# Nanobody substitutions against a Vibrio AraC family regulator

The target is an AraC family transcriptional regulator from Vibrio sp. EA2, possibly a single domain of it.

Target sequence: SLTTVEMALPYPTDKRLIQICHLLQDQPASRQSIDEWGKRVGLTGRSVSRLFMNQTGMTFQKWRQRVRLLHALSLLLKPEPIAQVAYQCGYDSLSAFNQAFKLQFGCTASQLPLTLMQL

Starting nanobody, numbered sequentially along the chain: QVQLQESGGGLVQAGGSLRLSCKASGITFSTYFMTWYRQAPGKERELVALIDDESRTRTVDSVKGRFTISRDNVQNTVYLEMNNLKPEDTAVYYCNAINVRTGASYWGQGTQVTVSS

All structures and binding outcomes here are computed predictions, not measurements.

## 1. D52L, V100I, T102I and S105D

This mutant is predicted to destabilize the complex severely. In the starting nanobody, Asp52 rests on target Leu77, Val100 on target Leu73, and Thr102 pairs its backbone with target Leu9. The mutant has no reliable docking arrangement, so the loss cannot be traced to one substitution.

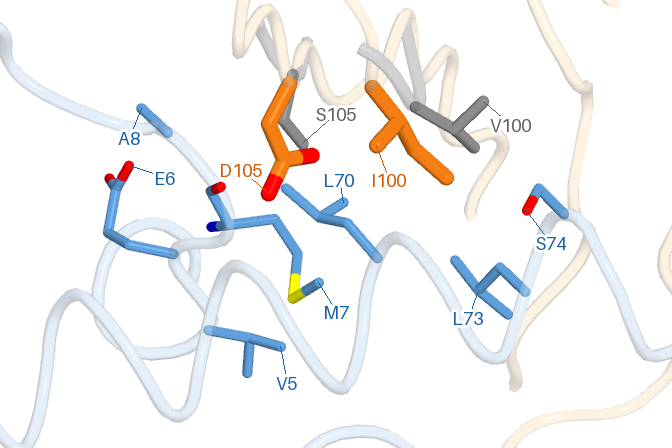
V100I and S105D overlaid on the earlier pose near target Met7 and Leu73, with old side chains gray, new ones orange and target residues blue. These views use one predicted model apiece and draw its polar contacts as dashes; only those that persist from model to model count as bonds in the text.

## 2. L50M, S55E, V100L and A104Y

Together these substitutions are predicted to stabilize the complex. In CDR2, Met50 keeps the contact with target Leu77 and adds Leu76, while Glu55 makes no lasting contact. In CDR3, Leu100 extends from target Leu73 to Ser74, which binder Phe33 relinquishes, and Tyr104 packs against target Ala8, which the alanine only grazed. Fuller coverage of nonpolar surface plausibly explains the gain. All four are carried forward in the best design so far.

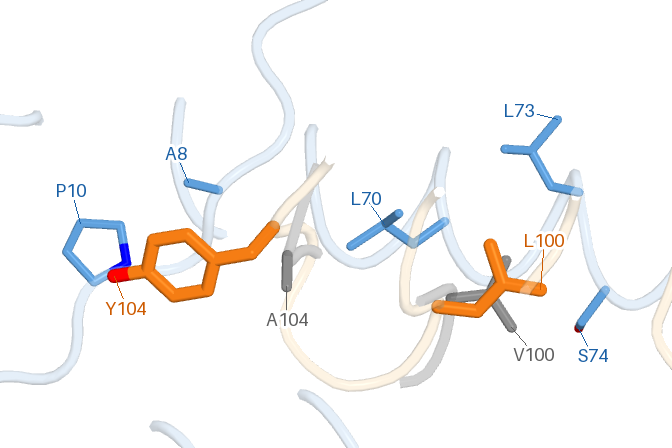
V100L and A104Y beside target Ala8, Leu73 and Ser74.

## 3. R58T, T59D and L100G

Strong destabilization is predicted relative to the best design so far. Binder Arg58 hydrogen bonds to the backbone of target Leu76 and Leu112 and lies against Leu77, Pro113 and Leu114. Threonine is probably too short to do this, and glycine removes the side chain covering target Leu73. No dependable pose emerges to check either inference.

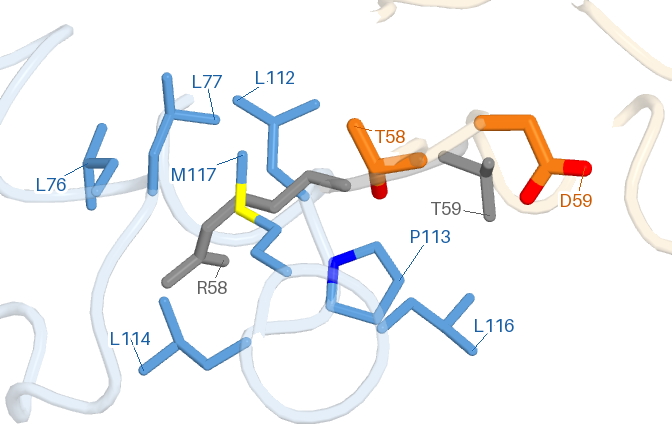
R58T and T59D near target Leu76, Leu112 and Pro113.

## 4. R56K, R58F, Y104D and S105Y

The complex is predicted to be much less stable with these substitutions. Phenylalanine cannot donate the side-chain hydrogen bonds of binder Arg58, and aspartate puts a charge where binder Tyr104 covered target Ala8. Either could matter, but the mutant's placement is too uncertain to tell.

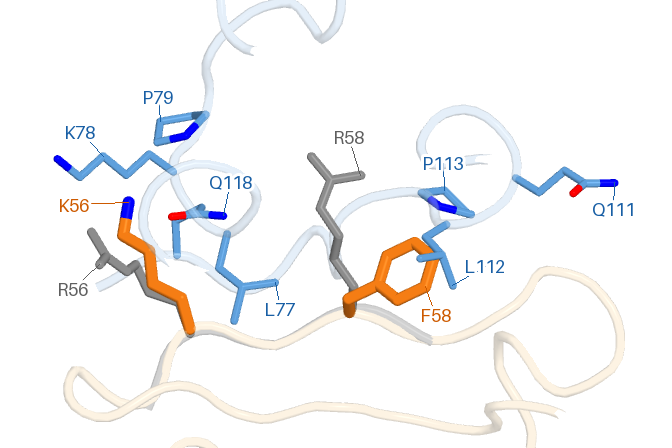
R58F and R56K overlaid on the earlier pose near target Leu77, Lys78 and Leu112.

## 5. R58K, L100V and Y104L

This combination is predicted to destabilize the complex substantially. Binder Lys58 still hydrogen bonds to target Leu76 but loses Leu112, Pro113 and Leu114. Binder Val100 retains the leucine's partners, whereas Leu104 only brushes target Ala8. A positive charge at 58 seems insufficient: arginine's longer, branched tip can bridge separate stretches of backbone.

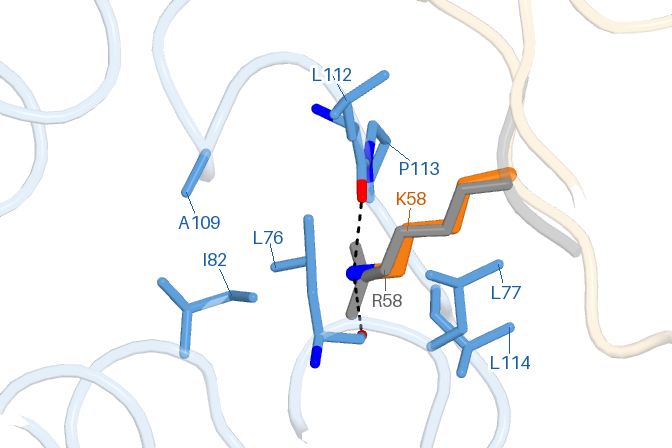
R58K among target Leu76, Leu77, Leu112 and Pro113.

## 6. L100P, G103N and S105T

A large drop in stability is predicted for this CDR3 mutant, which has no well-defined pose. Binder Gly103 pairs its backbone with target Ala8, and Leu100 covers target Leu73 and Ser74. Adding a proline and removing a glycine both restrict backbone geometry, and so may distort the loop.

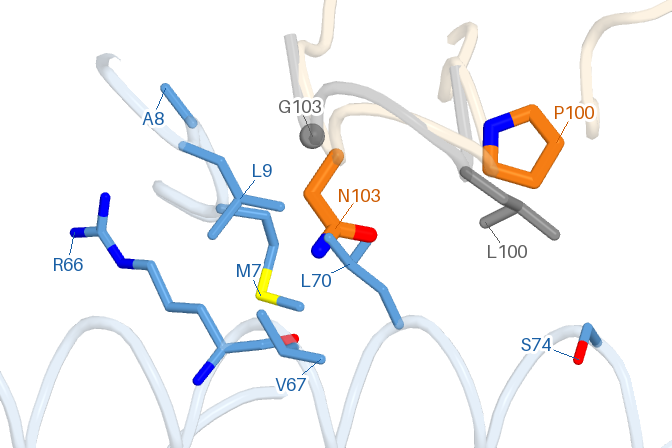
G103N and L100P overlaid on the earlier pose near target Ala8, Leu70 and Ser74.

## 7. F33A, T57S and R101W

These substitutions are predicted to destabilize the complex. In CDR1, Ala33 loses the phenylalanine's packing on target Leu73 and Leu77. Binder Ser57 still hydrogen bonds to target Thr115, and Trp101 keeps the backbone bond to target Gln25 while adding packing there. The missing ring is the likeliest cause, though binder Arg58 also slips off target Leu77.

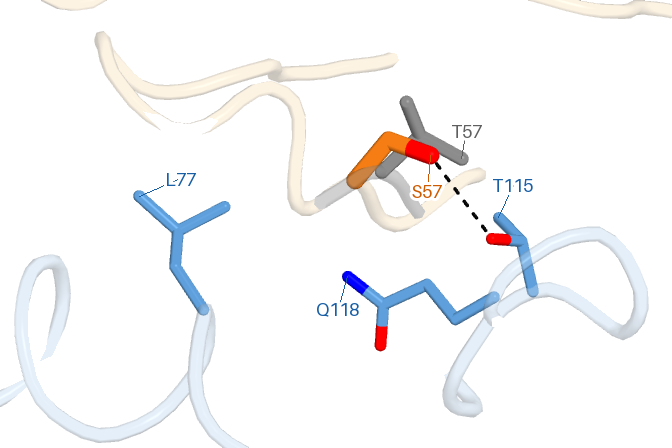
T57S beside target Thr115.

## 8. F33L, L100Y, T102E and Y104N

Here the prediction is marked destabilization. Binder Leu33 reaches target Leu73 but no longer Leu77, Glu102 loses the backbone pairing with target Leu9, and Asn104 leaves target Ala8. Binder Tyr100 adds contact with target Leu70, which apparently does not compensate.

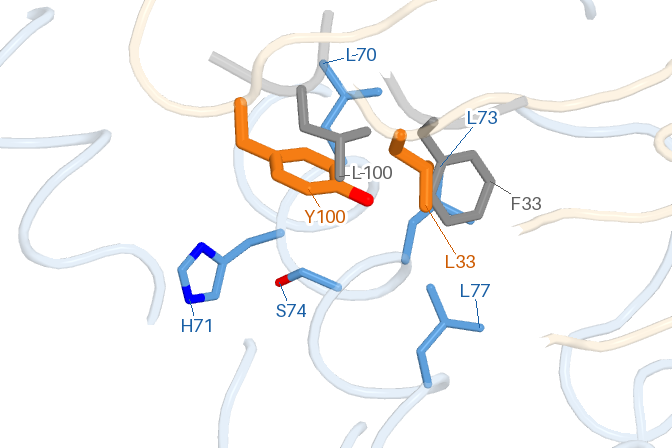
L100Y and F33L against target Leu70, Leu73 and Leu77.

## 9. F33W, I51T and G103T

The mutant is predicted to form a far less stable complex, and its position on the target is unresolved. Tryptophan may be too large for binder Phe33's place against target Leu73 and Leu77. Alternatively, branched threonine may disturb the pairing of binder Gly103 with target Ala8.

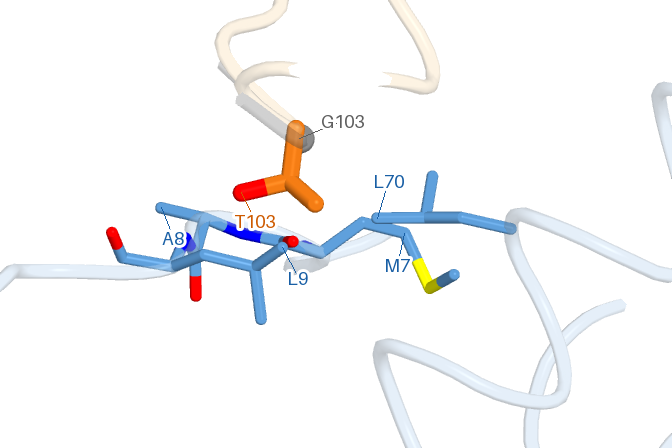
G103T overlaid on the earlier pose near target Met7, Ala8 and Leu9.

## 10. D52W, L100W and R101S

These changes are predicted to destabilize the complex greatly. Binder Trp52 gains target Leu76 and a hydrogen bond to the Leu73 backbone, while Trp100 shifts from target Leu73 to Leu77. Binder Ser101 keeps the bond to target Gln25. Binder Phe33 and Met50 both lose target Leu77, suggesting that the tryptophans crowd out existing packing.

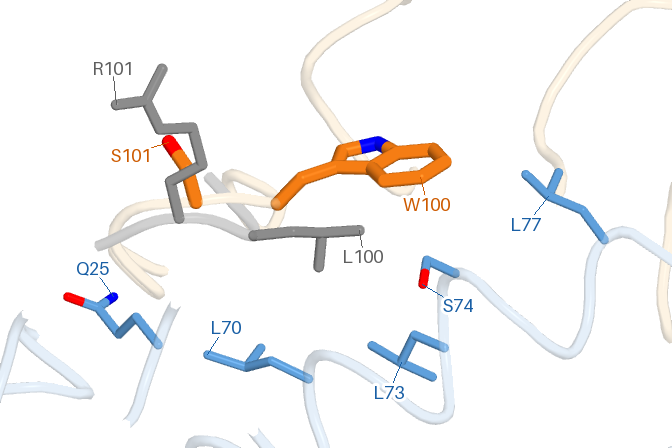
L100W and R101S near target Gln25, Ser74 and Leu77.

## 11. F33D, I51V and R56Q

Severe destabilization is predicted, with no credible binding pose. Aspartate replaces the binder ring that covered target Leu73 and Leu77, and burying a charge against leucines is generally costly. Binder Arg56, which lay on target Leu77 and Lys78, changes too, so the cause remains open.

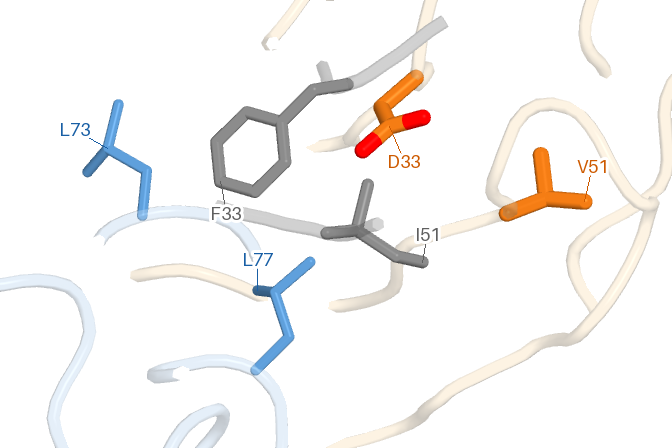
F33D and I51V near target Leu73 and Leu77.

## 12. R56I, Y104F and S105R

This set is predicted to lower the complex's stability sharply. Previously, binder Arg56 lay on target Leu77 and Lys78, Tyr104 covered target Ala8, and Ser105 grazed target Val5. The mutant docks in no consistent way, and these contacts do not explain so large a loss.

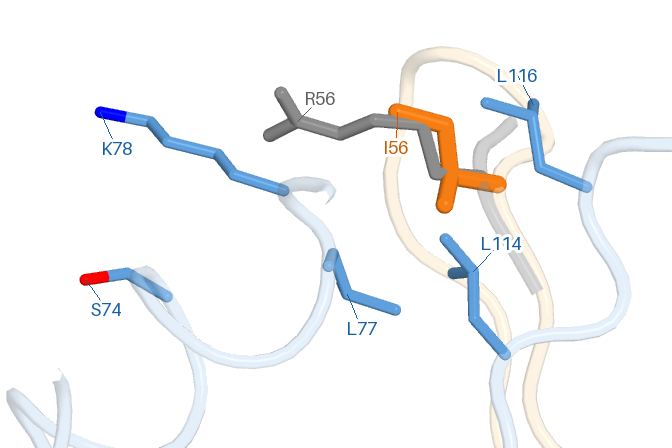
R56I near target Leu77, Lys78 and Leu114.

## 13. R56K, I98G and L100P

The modelled complex is strongly destabilized. Glycine removes binder Ile98's packing on target Met7 and Leu70, and proline replaces the neighboring leucine on target Leu73. CDR3 probably loses much of its hydrophobic face, although no reliable pose confirms this.

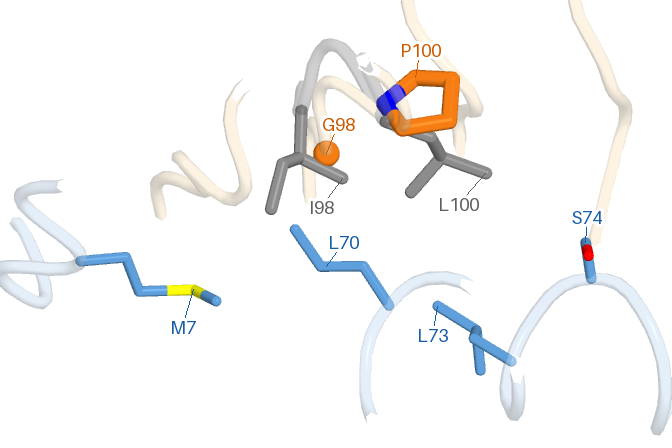
L100P and I98G near target Met7, Leu70 and Leu73.

## 14. M50L, R58P, L100A and Y104F

These four are predicted to destabilize the complex heavily, leaving its arrangement uncertain. Leucine at 50 was tolerated in the starting nanobody. More likely causes are proline, which cannot reproduce binder Arg58's bonds to target Leu76 and Leu112, and the shortened side chain at 100.

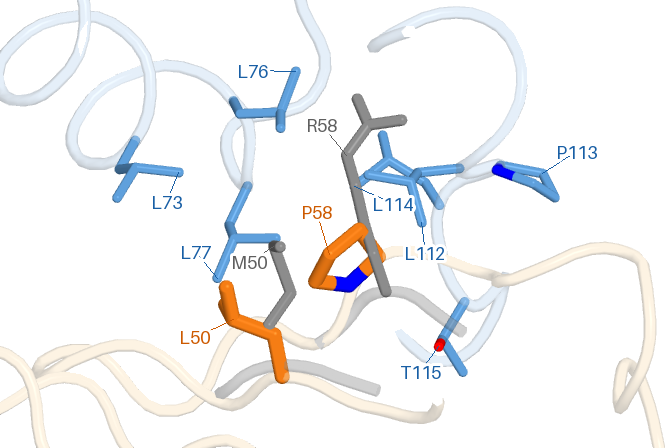
R58P and M50L overlaid on the earlier pose near target Leu76, Leu77 and Leu112.

## 15. T59R, L100S and T102S

A much less stable complex is predicted. Binder Arg59 gains packing and a hydrogen bond at target Thr115, but Thr57 loses one of its bonds there. Binder Ser102 preserves the pairing with target Leu9. Small, polar Ser100 only skims target Leu73 and Ser74, which may account for much of the loss.

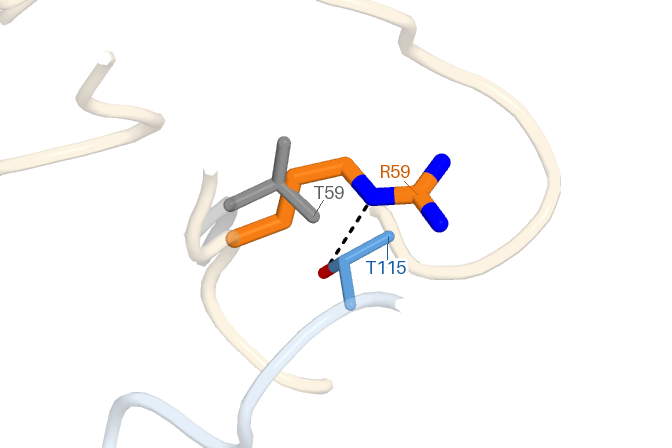
T59R beside target Thr115.

## 16. D52A, E54F and R56Y

This CDR2 mutant is predicted to stabilize the complex. Where the arginine touched target Leu77 and Lys78, binder Tyr56 packs on Leu77, Pro79, Leu114 and Leu116, a nonpolar patch suited to a ring. Binder Ala52 and Phe54 make only glancing contacts, while Glu55 now pairs its backbone with target Met117. The tyrosine probably contributes most, though it is not tested alone. All three substitutions enter the best design so far.

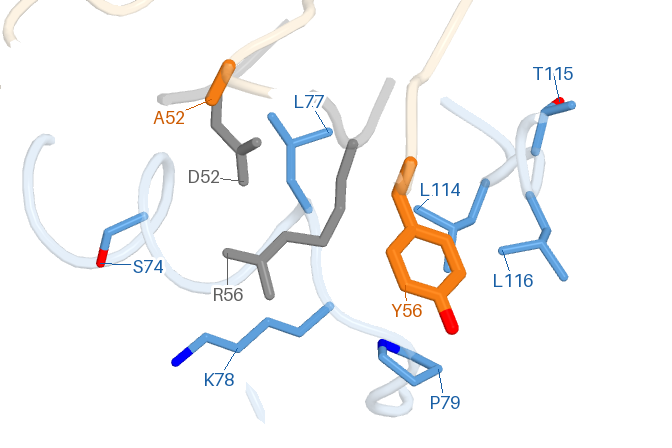
R56Y and D52A near target Leu77, Pro79, Leu114 and Leu116.

## 17. I51E, Y56N and T59Y

The predicted effect is a major loss of stability. Binder Asn56 keeps target Pro79 and Leu114 but gives up Leu77 and Leu116. Binder Glu51 loses the isoleucine's packing on target Met117, and Tyr59 trades a backbone bond with target Pro113 for packing on Thr115. The polar replacements seem to uncover the nonpolar surface that CDR2 had buried.

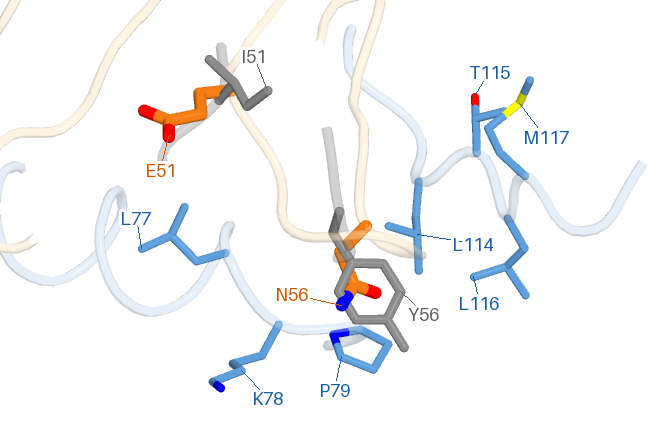
Y56N and I51E near target Pro79, Leu114, Leu116 and Met117.

## 18. A52L, I98L and R101Q

Greater stability is predicted with these substitutions. Binder Leu52 packs on target Leu77, which the alanine hardly reached. Binder Leu98 keeps target Leu70 but releases Met7, and Gln101 retains the backbone bond to target Gln25. The added leucine packing may help, but framework contacts are also lost, so the gain is only partly explained. Leucine at 52 also appeared in mutant 1, showing that a group's outcome need not apply to each member. This mutant becomes the best design so far.

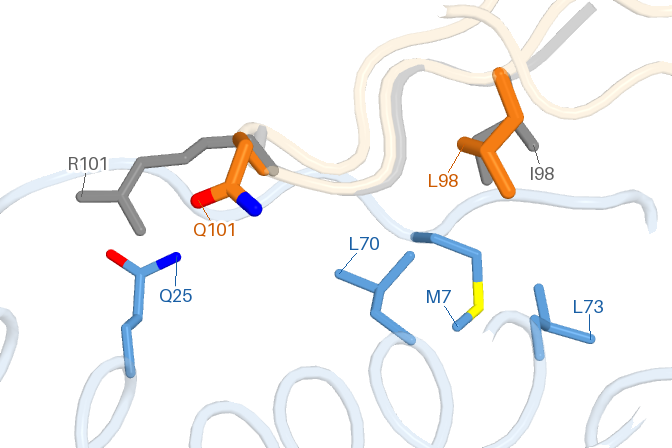
I98L and R101Q near target Met7, Gln25 and Leu70.

## 19. E55G, Y56R and Q101R

This mutant is predicted to destabilize the complex. Binder Gly55 and Arg101 keep their backbone bonds to target Met117 and Gln25. Binder Arg56 hydrogen bonds to the backbone of target Leu77 but retains only Leu116 of the tyrosine's packing partners, and binder Met50 and Arg58 lose their packing on target Leu77. As in mutant 16, the patch appears to prefer the ring.

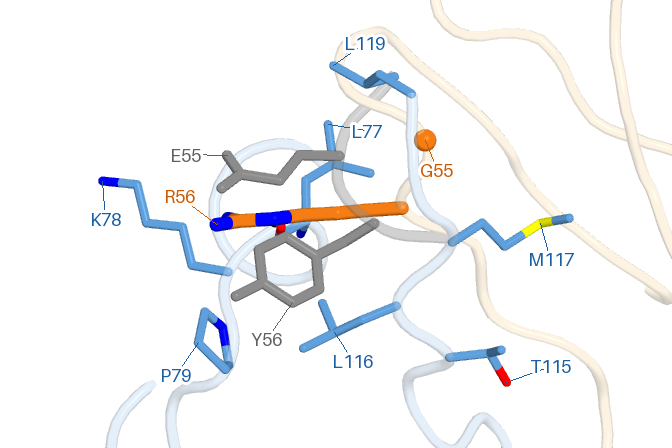
Y56R and E55G near target Leu77, Pro79, Leu116 and Met117.

## The final design

Mutant 18 is the best overall, with a confidently modelled interface and a complex predicted to be far more stable than the starting one. It carries L50M, D52L, E54F, S55E, R56Y, I98L, V100L, R101Q and A104Y.

Final sequence: QVQLQESGGGLVQAGGSLRLSCKASGITFSTYFMTWYRQAPGKERELVAMILDFEYTRTVDSVKGRFTISRDNVQNTVYLEMNNLKPEDTAVYYCNALNLQTGYSYWGQGTQVTVSS

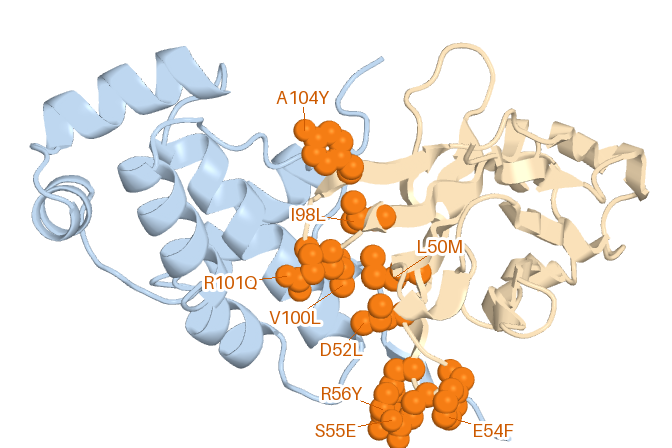
The final complex, with the target pale blue, the nanobody pale orange and side chains that differ from the start as orange spheres.

## What the predictions favor

The predictions favor hydrophobic coverage of the target helix bearing Leu70, Leu73 and Leu77, supplied by binder Phe33, Met50 and leucines at 52, 98 and 100. They also favor tyrosine at binder 56, over target Pro79, Leu114 and Leu116, and at 104, against target Ala8. Binder Arg58 links the backbones of target Leu76 and Leu112, and every mutant replacing it is predicted to be much less stable.

Backbone hydrogen bonds secure both flanks: binder 55, 57, 59 and 61 engage the target from Gln111 to Met117, and binder Thr102 and Gly103 engage target Leu9 and Ala8. Binder 101 keeps its backbone bond with varied side chains.

The changes to avoid appear to be replacing Phe33, Arg58 or Gly103, placing small, polar, proline or bulky aromatic residues at 100, and exchanging either of the two tyrosines for a small polar side chain. Because substitutions always come in groups, these preferences for individual positions remain inferences.